Editing a helical minibinder against a bacterial nitroreductase domain-containing protein

Target sequence: MSLAELIRGRRTIRSFNQTPVARELVAELLQQAAGLYPSAEDAVWRCIYAGTPESRGRLADYMMEHMTGSRLGKWMPGKMIELFKKRFTGIPGHVVVIAGTGPDRQASDRNYAAVCSILQNFQLLGWERQLGMLWDTEPMMQSEDFYERLGIRENERFVGVLHLGYYNKAPRGRARTSAEKKWTVYAGS

Starting design: MTDKERVMKNFETLRELILEILADPDNEDKAYRVMYGSHRVVEIARKLGMPEVFKAFDKLKKEAESD

The starting design was a 67-residue, three-helix minibinder. Its second helix lay along a largely hydrophobic target surface that included Leu72, Met80, Leu83, Phe84 and Met140. The first helix reached target Met76, Lys79 and Met80, and the third sat against the loop around target Trp75. All structures and effects here were predicted, and none was confirmed by experiment. Each candidate was compared with the baseline, the best design up to that point.

The T13I edit left predicted affinity essentially unchanged. Neither threonine nor isoleucine at this first-helix position made lasting contact with the target, so the added hydrophobicity apparently had nothing to act on. The edit was not kept.

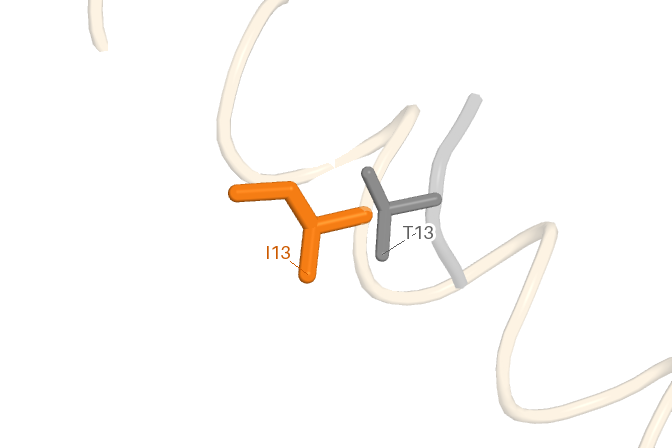
Close-up of T13I, with the old side chain gray and the new one orange; target residues, blue in these views, are too distant to appear. These views use one predicted model apiece and draw its polar contacts as dashes; the text follows the consensus of the predictions, so the two can differ.

With A31R, the candidate was predicted to bind more weakly. Ala31, in the second helix, had rested against target Leu83. Arginine kept that contact, hydrogen-bonded to the Leu83 backbone and reached Phe84 and Arg87, but binder Asp29 lost its salt bridge to Arg87. A long, positive side chain probably disturbed this pairing.

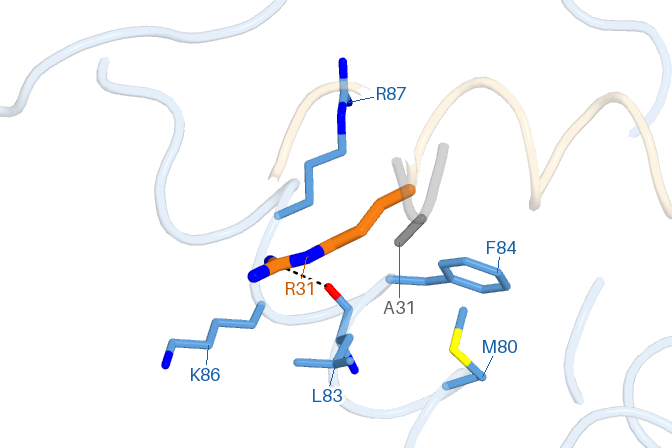
A31R with target Met80, Leu83, Phe84, Lys86 and Arg87.

I18V lowered predicted affinity. Ile18, in the first helix, had touched target Met76 and Met80, whereas the shorter valine reached only Met80. Binder Val34 picked up Met76, but this apparently did not compensate.

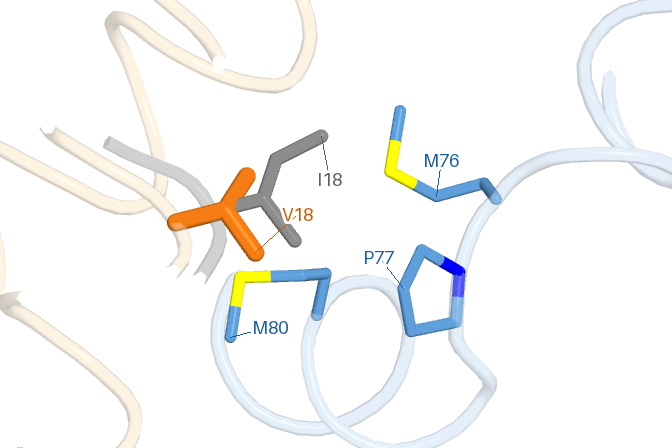
I18V with target Met76, Pro77 and Met80.

The M35Q candidate was predicted to bind about as well as the baseline. In the second helix, Met35 had contacted target Met67, Met76 and Phe84. Glutamine kept Phe84, shifted toward Phe88 and Met140, and hydrogen-bonded to Arg87, which lost its salt bridge with binder Asp29. Gains and losses may have cancelled, and methionine stayed.

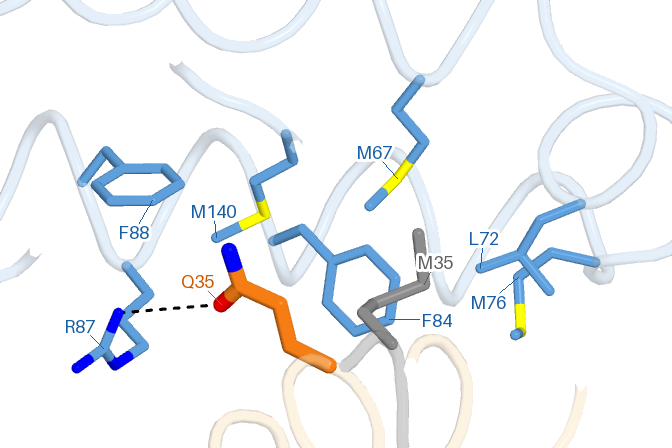
M35Q with target Met67, Leu72, Met76, Phe84, Arg87, Phe88 and Met140.

Y32D, M35I and H39M, all in the second helix, together gave a candidate predicted to bind worse. Asp32 took over the salt bridge to target Arg87 but gave up the tyrosine's contacts with Phe84 and Phe88. Ile35 retained only Phe84, and Met39 lost the histidine's contact with Pro139. Reduced hydrophobic coverage was a plausible cause, though no single edit could be blamed.

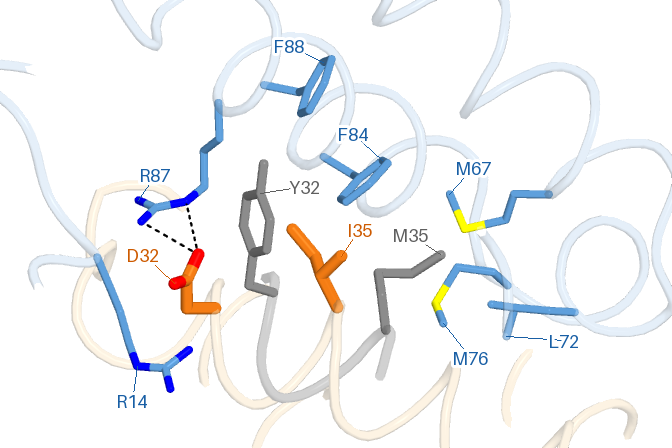
M35I and Y32D with target Arg14, Met67, Leu72, Met76, Phe84, Arg87 and Phe88.

Predicted affinity fell with I21V. Both side chains touched target Met80 from the first helix, but binder Ile18 lost Met76 in this candidate. The smaller valine may have loosened the fit of the helix.

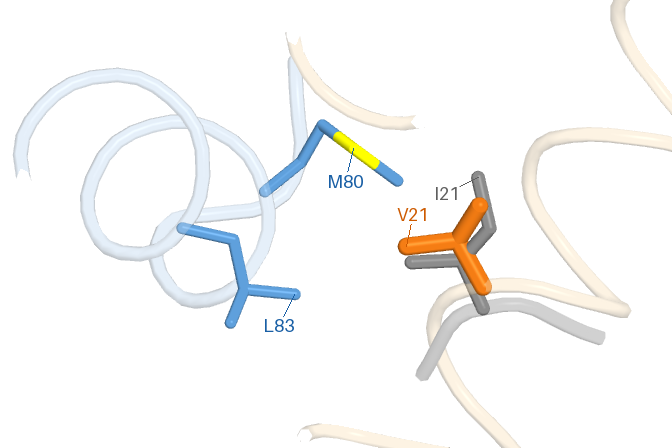
I21V with target Met80 and Leu83.

I18E was predicted to bind more weakly. The complex could not be modelled reliably, leaving no new contacts to examine. A charged carboxylate would be a poor partner for target Met76 and Met80, and the result agreed with I18V in suggesting a need for nonpolar bulk here.

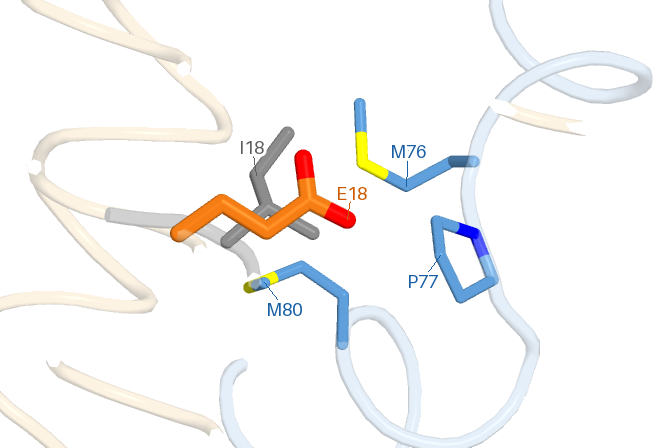
I18E with target Met76, Pro77 and Met80.

For H39R, predicted affinity fell sharply. His39 had sat against target Leu72, Pro139 and Met140, while the arginine variant yielded no dependable binding arrangement. A flexible, charged side chain may have been hard to accommodate among these nonpolar residues.

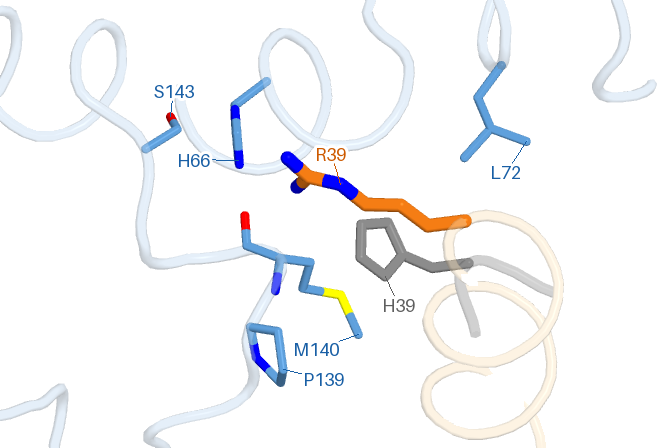
H39R with target His66, Leu72, Pro139, Met140 and Ser143.

V34T raised predicted affinity and became the baseline. Threonine, similar to valine in shape but carrying a hydroxyl, kept the second helix's contact with target Met80. Elsewhere, binder Met35 gained Met80, Asp29 settled against Arg87, and Lys61 reached Pro77. No new hydrogen bond to the target appeared, so the benefit may have come from a small adjustment in seating.

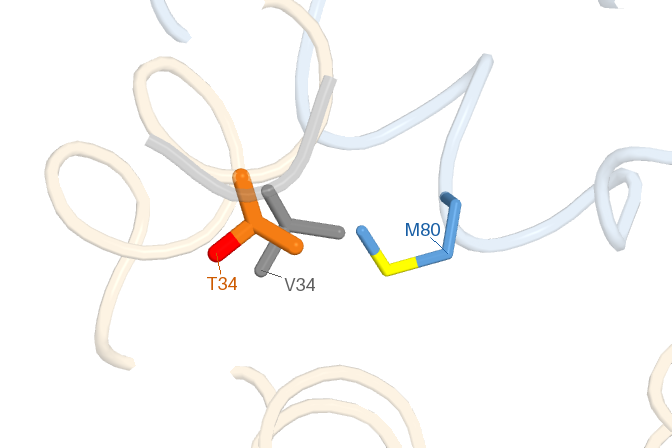
V34T with target Met80.

The candidate combining P25S, Y36F and H39Y was predicted to bind more tightly. In the loop before the second helix, Ser25 gave up the proline's contact with target Leu83. Phe36 lost the tyrosine's contact and hydrogen bond with Asp136, but kept Phe84, Glu138 and Met140 and added Met141. Tyr39 retained the histidine's partners and extended to His66, while binder Arg40 gained Pro139. Broader aromatic coverage might explain the gain, although the edits were not separated. All three were carried forward.

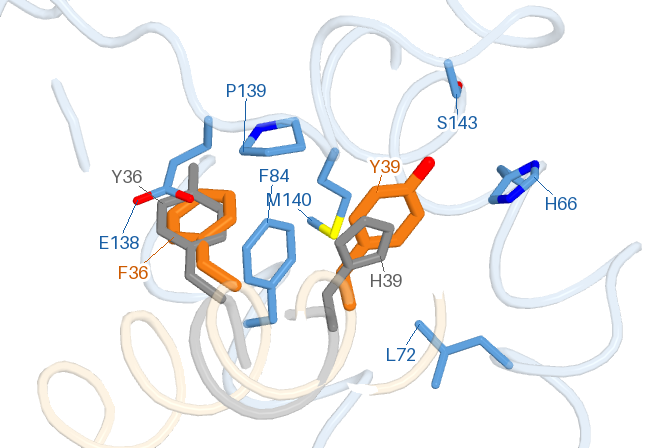
Y36F and H39Y with target His66, Leu72, Phe84, Glu138, Pro139, Met140 and Ser143.

With F54I, predicted affinity rose, and the edit joined the baseline. Phe54, in the third helix, had touched only target Trp75. Isoleucine reached both Trp75 and Leu72, and binder Val42 also met Trp75. The branched side chain seemed to fit this loop better than the flat ring.

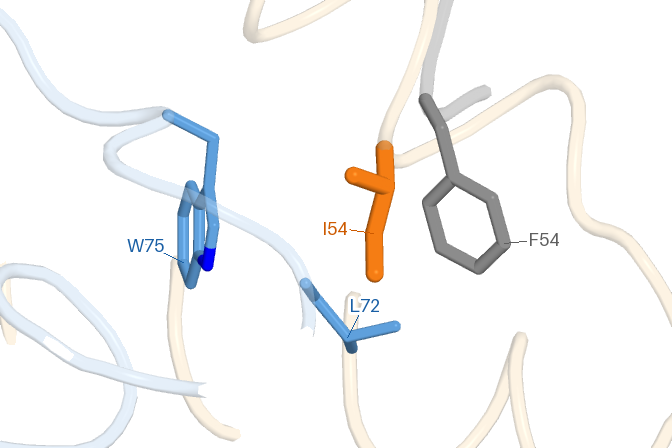
F54I with target Leu72 and Trp75.

Y32L was predicted to bind much worse. Tyr32 had spanned target Phe84, Arg87 and Phe88, and leucine fell short of Phe88. New contacts elsewhere, including a hydrogen bond from binder Tyr39 to target His66, did not make up the difference. Hydrophobicity alone appeared insufficient at this position.

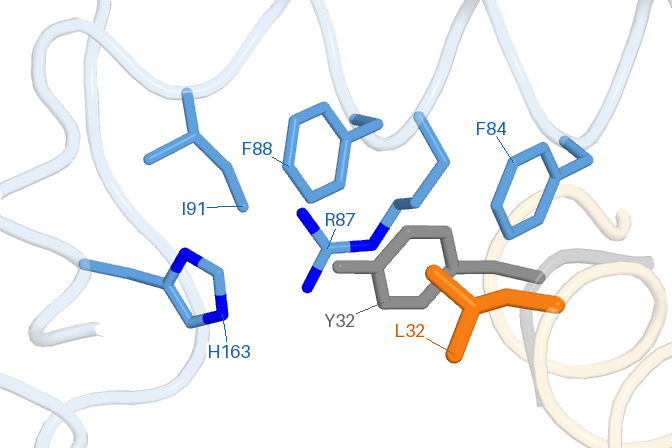
Y32L with target Phe84, Arg87, Phe88, Ile91 and His163.

Y32F caused a large drop in predicted affinity. Phenylalanine preserved the contacts with target Phe84, Arg87 and Phe88, while binder Phe36 lost Met141 and Tyr39 hydrogen-bonded to His66. These changes did not explain so large a fall. Together with Y32L, the result suggested that the tyrosine hydroxyl mattered, although it had shown no hydrogen bond to the target.

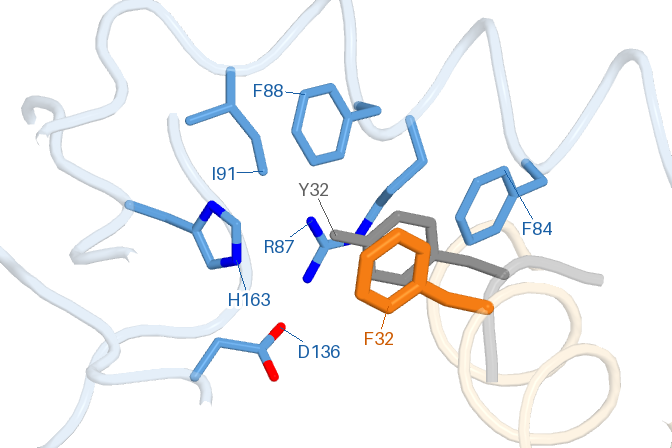
Y32F with target Phe84, Arg87, Phe88, Ile91, Asp136 and His163.

Made together, F36L, I54V and E65P produced a candidate predicted to bind far more weakly. Leu36 lost the phenylalanine's contacts with target Met63 and Met141. Val54 left Leu72 and Trp75 and only grazed Arg71. Pro65 removed the glutamate's hydrogen bond to the target Gly78 backbone, and proline could also have disrupted the end of the third helix. Any of these might have contributed.

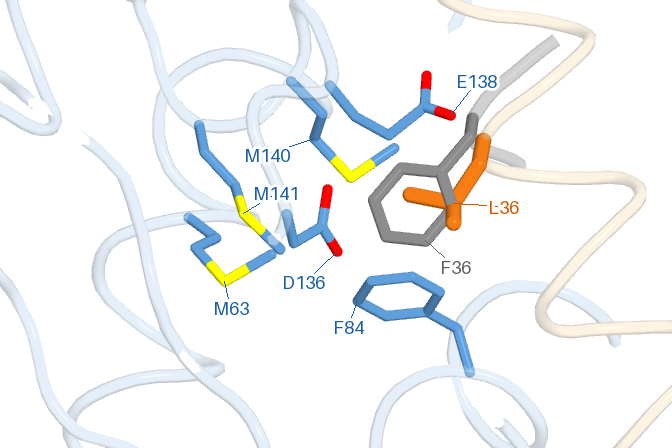
F36L with target Met63, Phe84, Asp136, Glu138, Met140 and Met141.

Predicted affinity fell steeply with L22K, F57Y and E65K. In the first helix, Leu22 had lain against target Pro77 and Lys79, whereas lysine merely brushed Pro77. In the third, Tyr57 kept Trp75 but exchanged Met76 for Leu72, and Lys65 lost the hydrogen bond to Gly78. Binder Lys61 also lost its hydrogen bond to the Lys74 backbone. Despite a new salt bridge from binder Asp26 to Lys79, adding positive charges near target lysines may have been unfavorable. The individual effects remained unresolved.

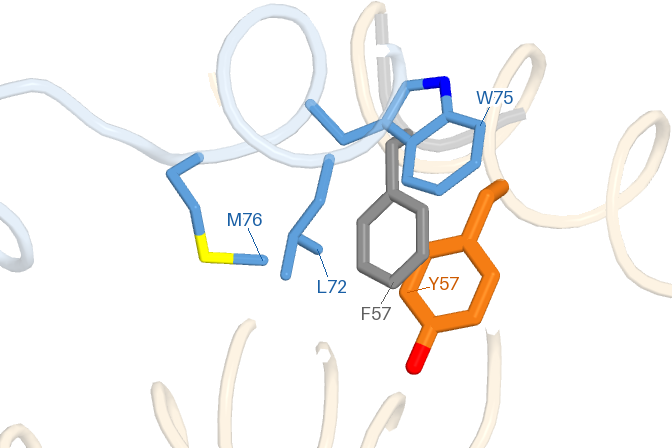
F57Y with target Leu72, Trp75 and Met76.

The A31G candidate was predicted to bind worse. Ala31 had contacted target Met80 and Leu83 in this baseline, while glycine only skimmed Met80. Removing the methyl group probably left a gap and made the helix less stable. Alongside A31R, this pointed to a site suited to a small side chain.

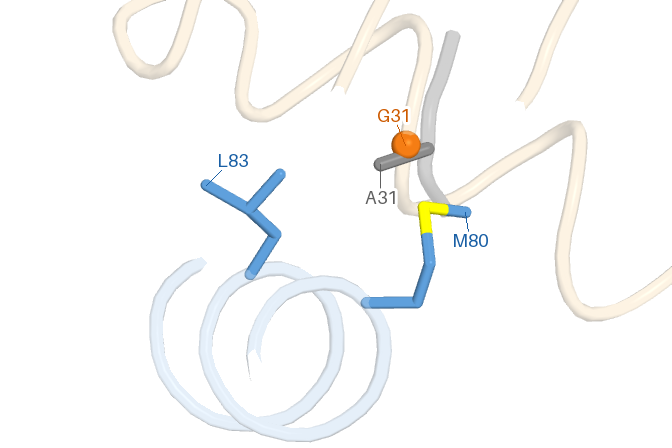
A31G with target Met80 and Leu83.

The best design overall was the F54I candidate, which also carried P25S, V34T, Y36F and H39Y. It was predicted to bind far more tightly than the starting design, and its interface was modelled with confidence.

Final design: MTDKERVMKNFETLRELILEILADSDNEDKAYRTMFGSYRVVEIARKLGMPEVIKAFDKLKKEAESD

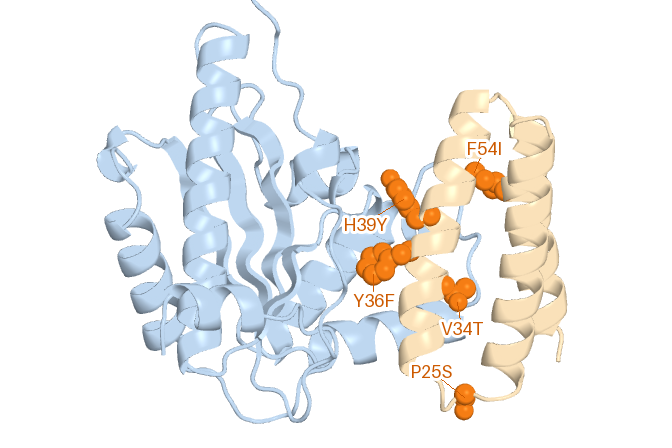
The whole final complex, with the target pale blue, the binder pale orange and side chains that differ from the start as orange spheres.

The predictions favored a binder that covers this methionine-rich, aromatic surface with closely fitted side chains. The second helix carried most of the interface. It needed tyrosine specifically at position 32, against target Phe84, Arg87 and Phe88, and did best with alanine at 31 and threonine at 34 beside target Met80. Phe36 and Tyr39 covered the region around target Met140, though they were favored only as part of a combined change. Position 35 accepted either methionine or glutamine.

On the flanks, isoleucine was preferred at binder positions 18 and 21 near target Met80, and at 54 against Leu72 and Trp75. The final model also held salt bridges from binder Glu28, Asp29 and Arg40 to target Lys86, Arg87 and Glu138, respectively, and hydrogen bonds from binder Lys61 and Glu65 to the target backbone, none tested in isolation. The predictions argued against shortening the hydrophobic side chains that meet the target, removing the Tyr32 hydroxyl, or placing glutamate at 18 or arginine at 31 or 39.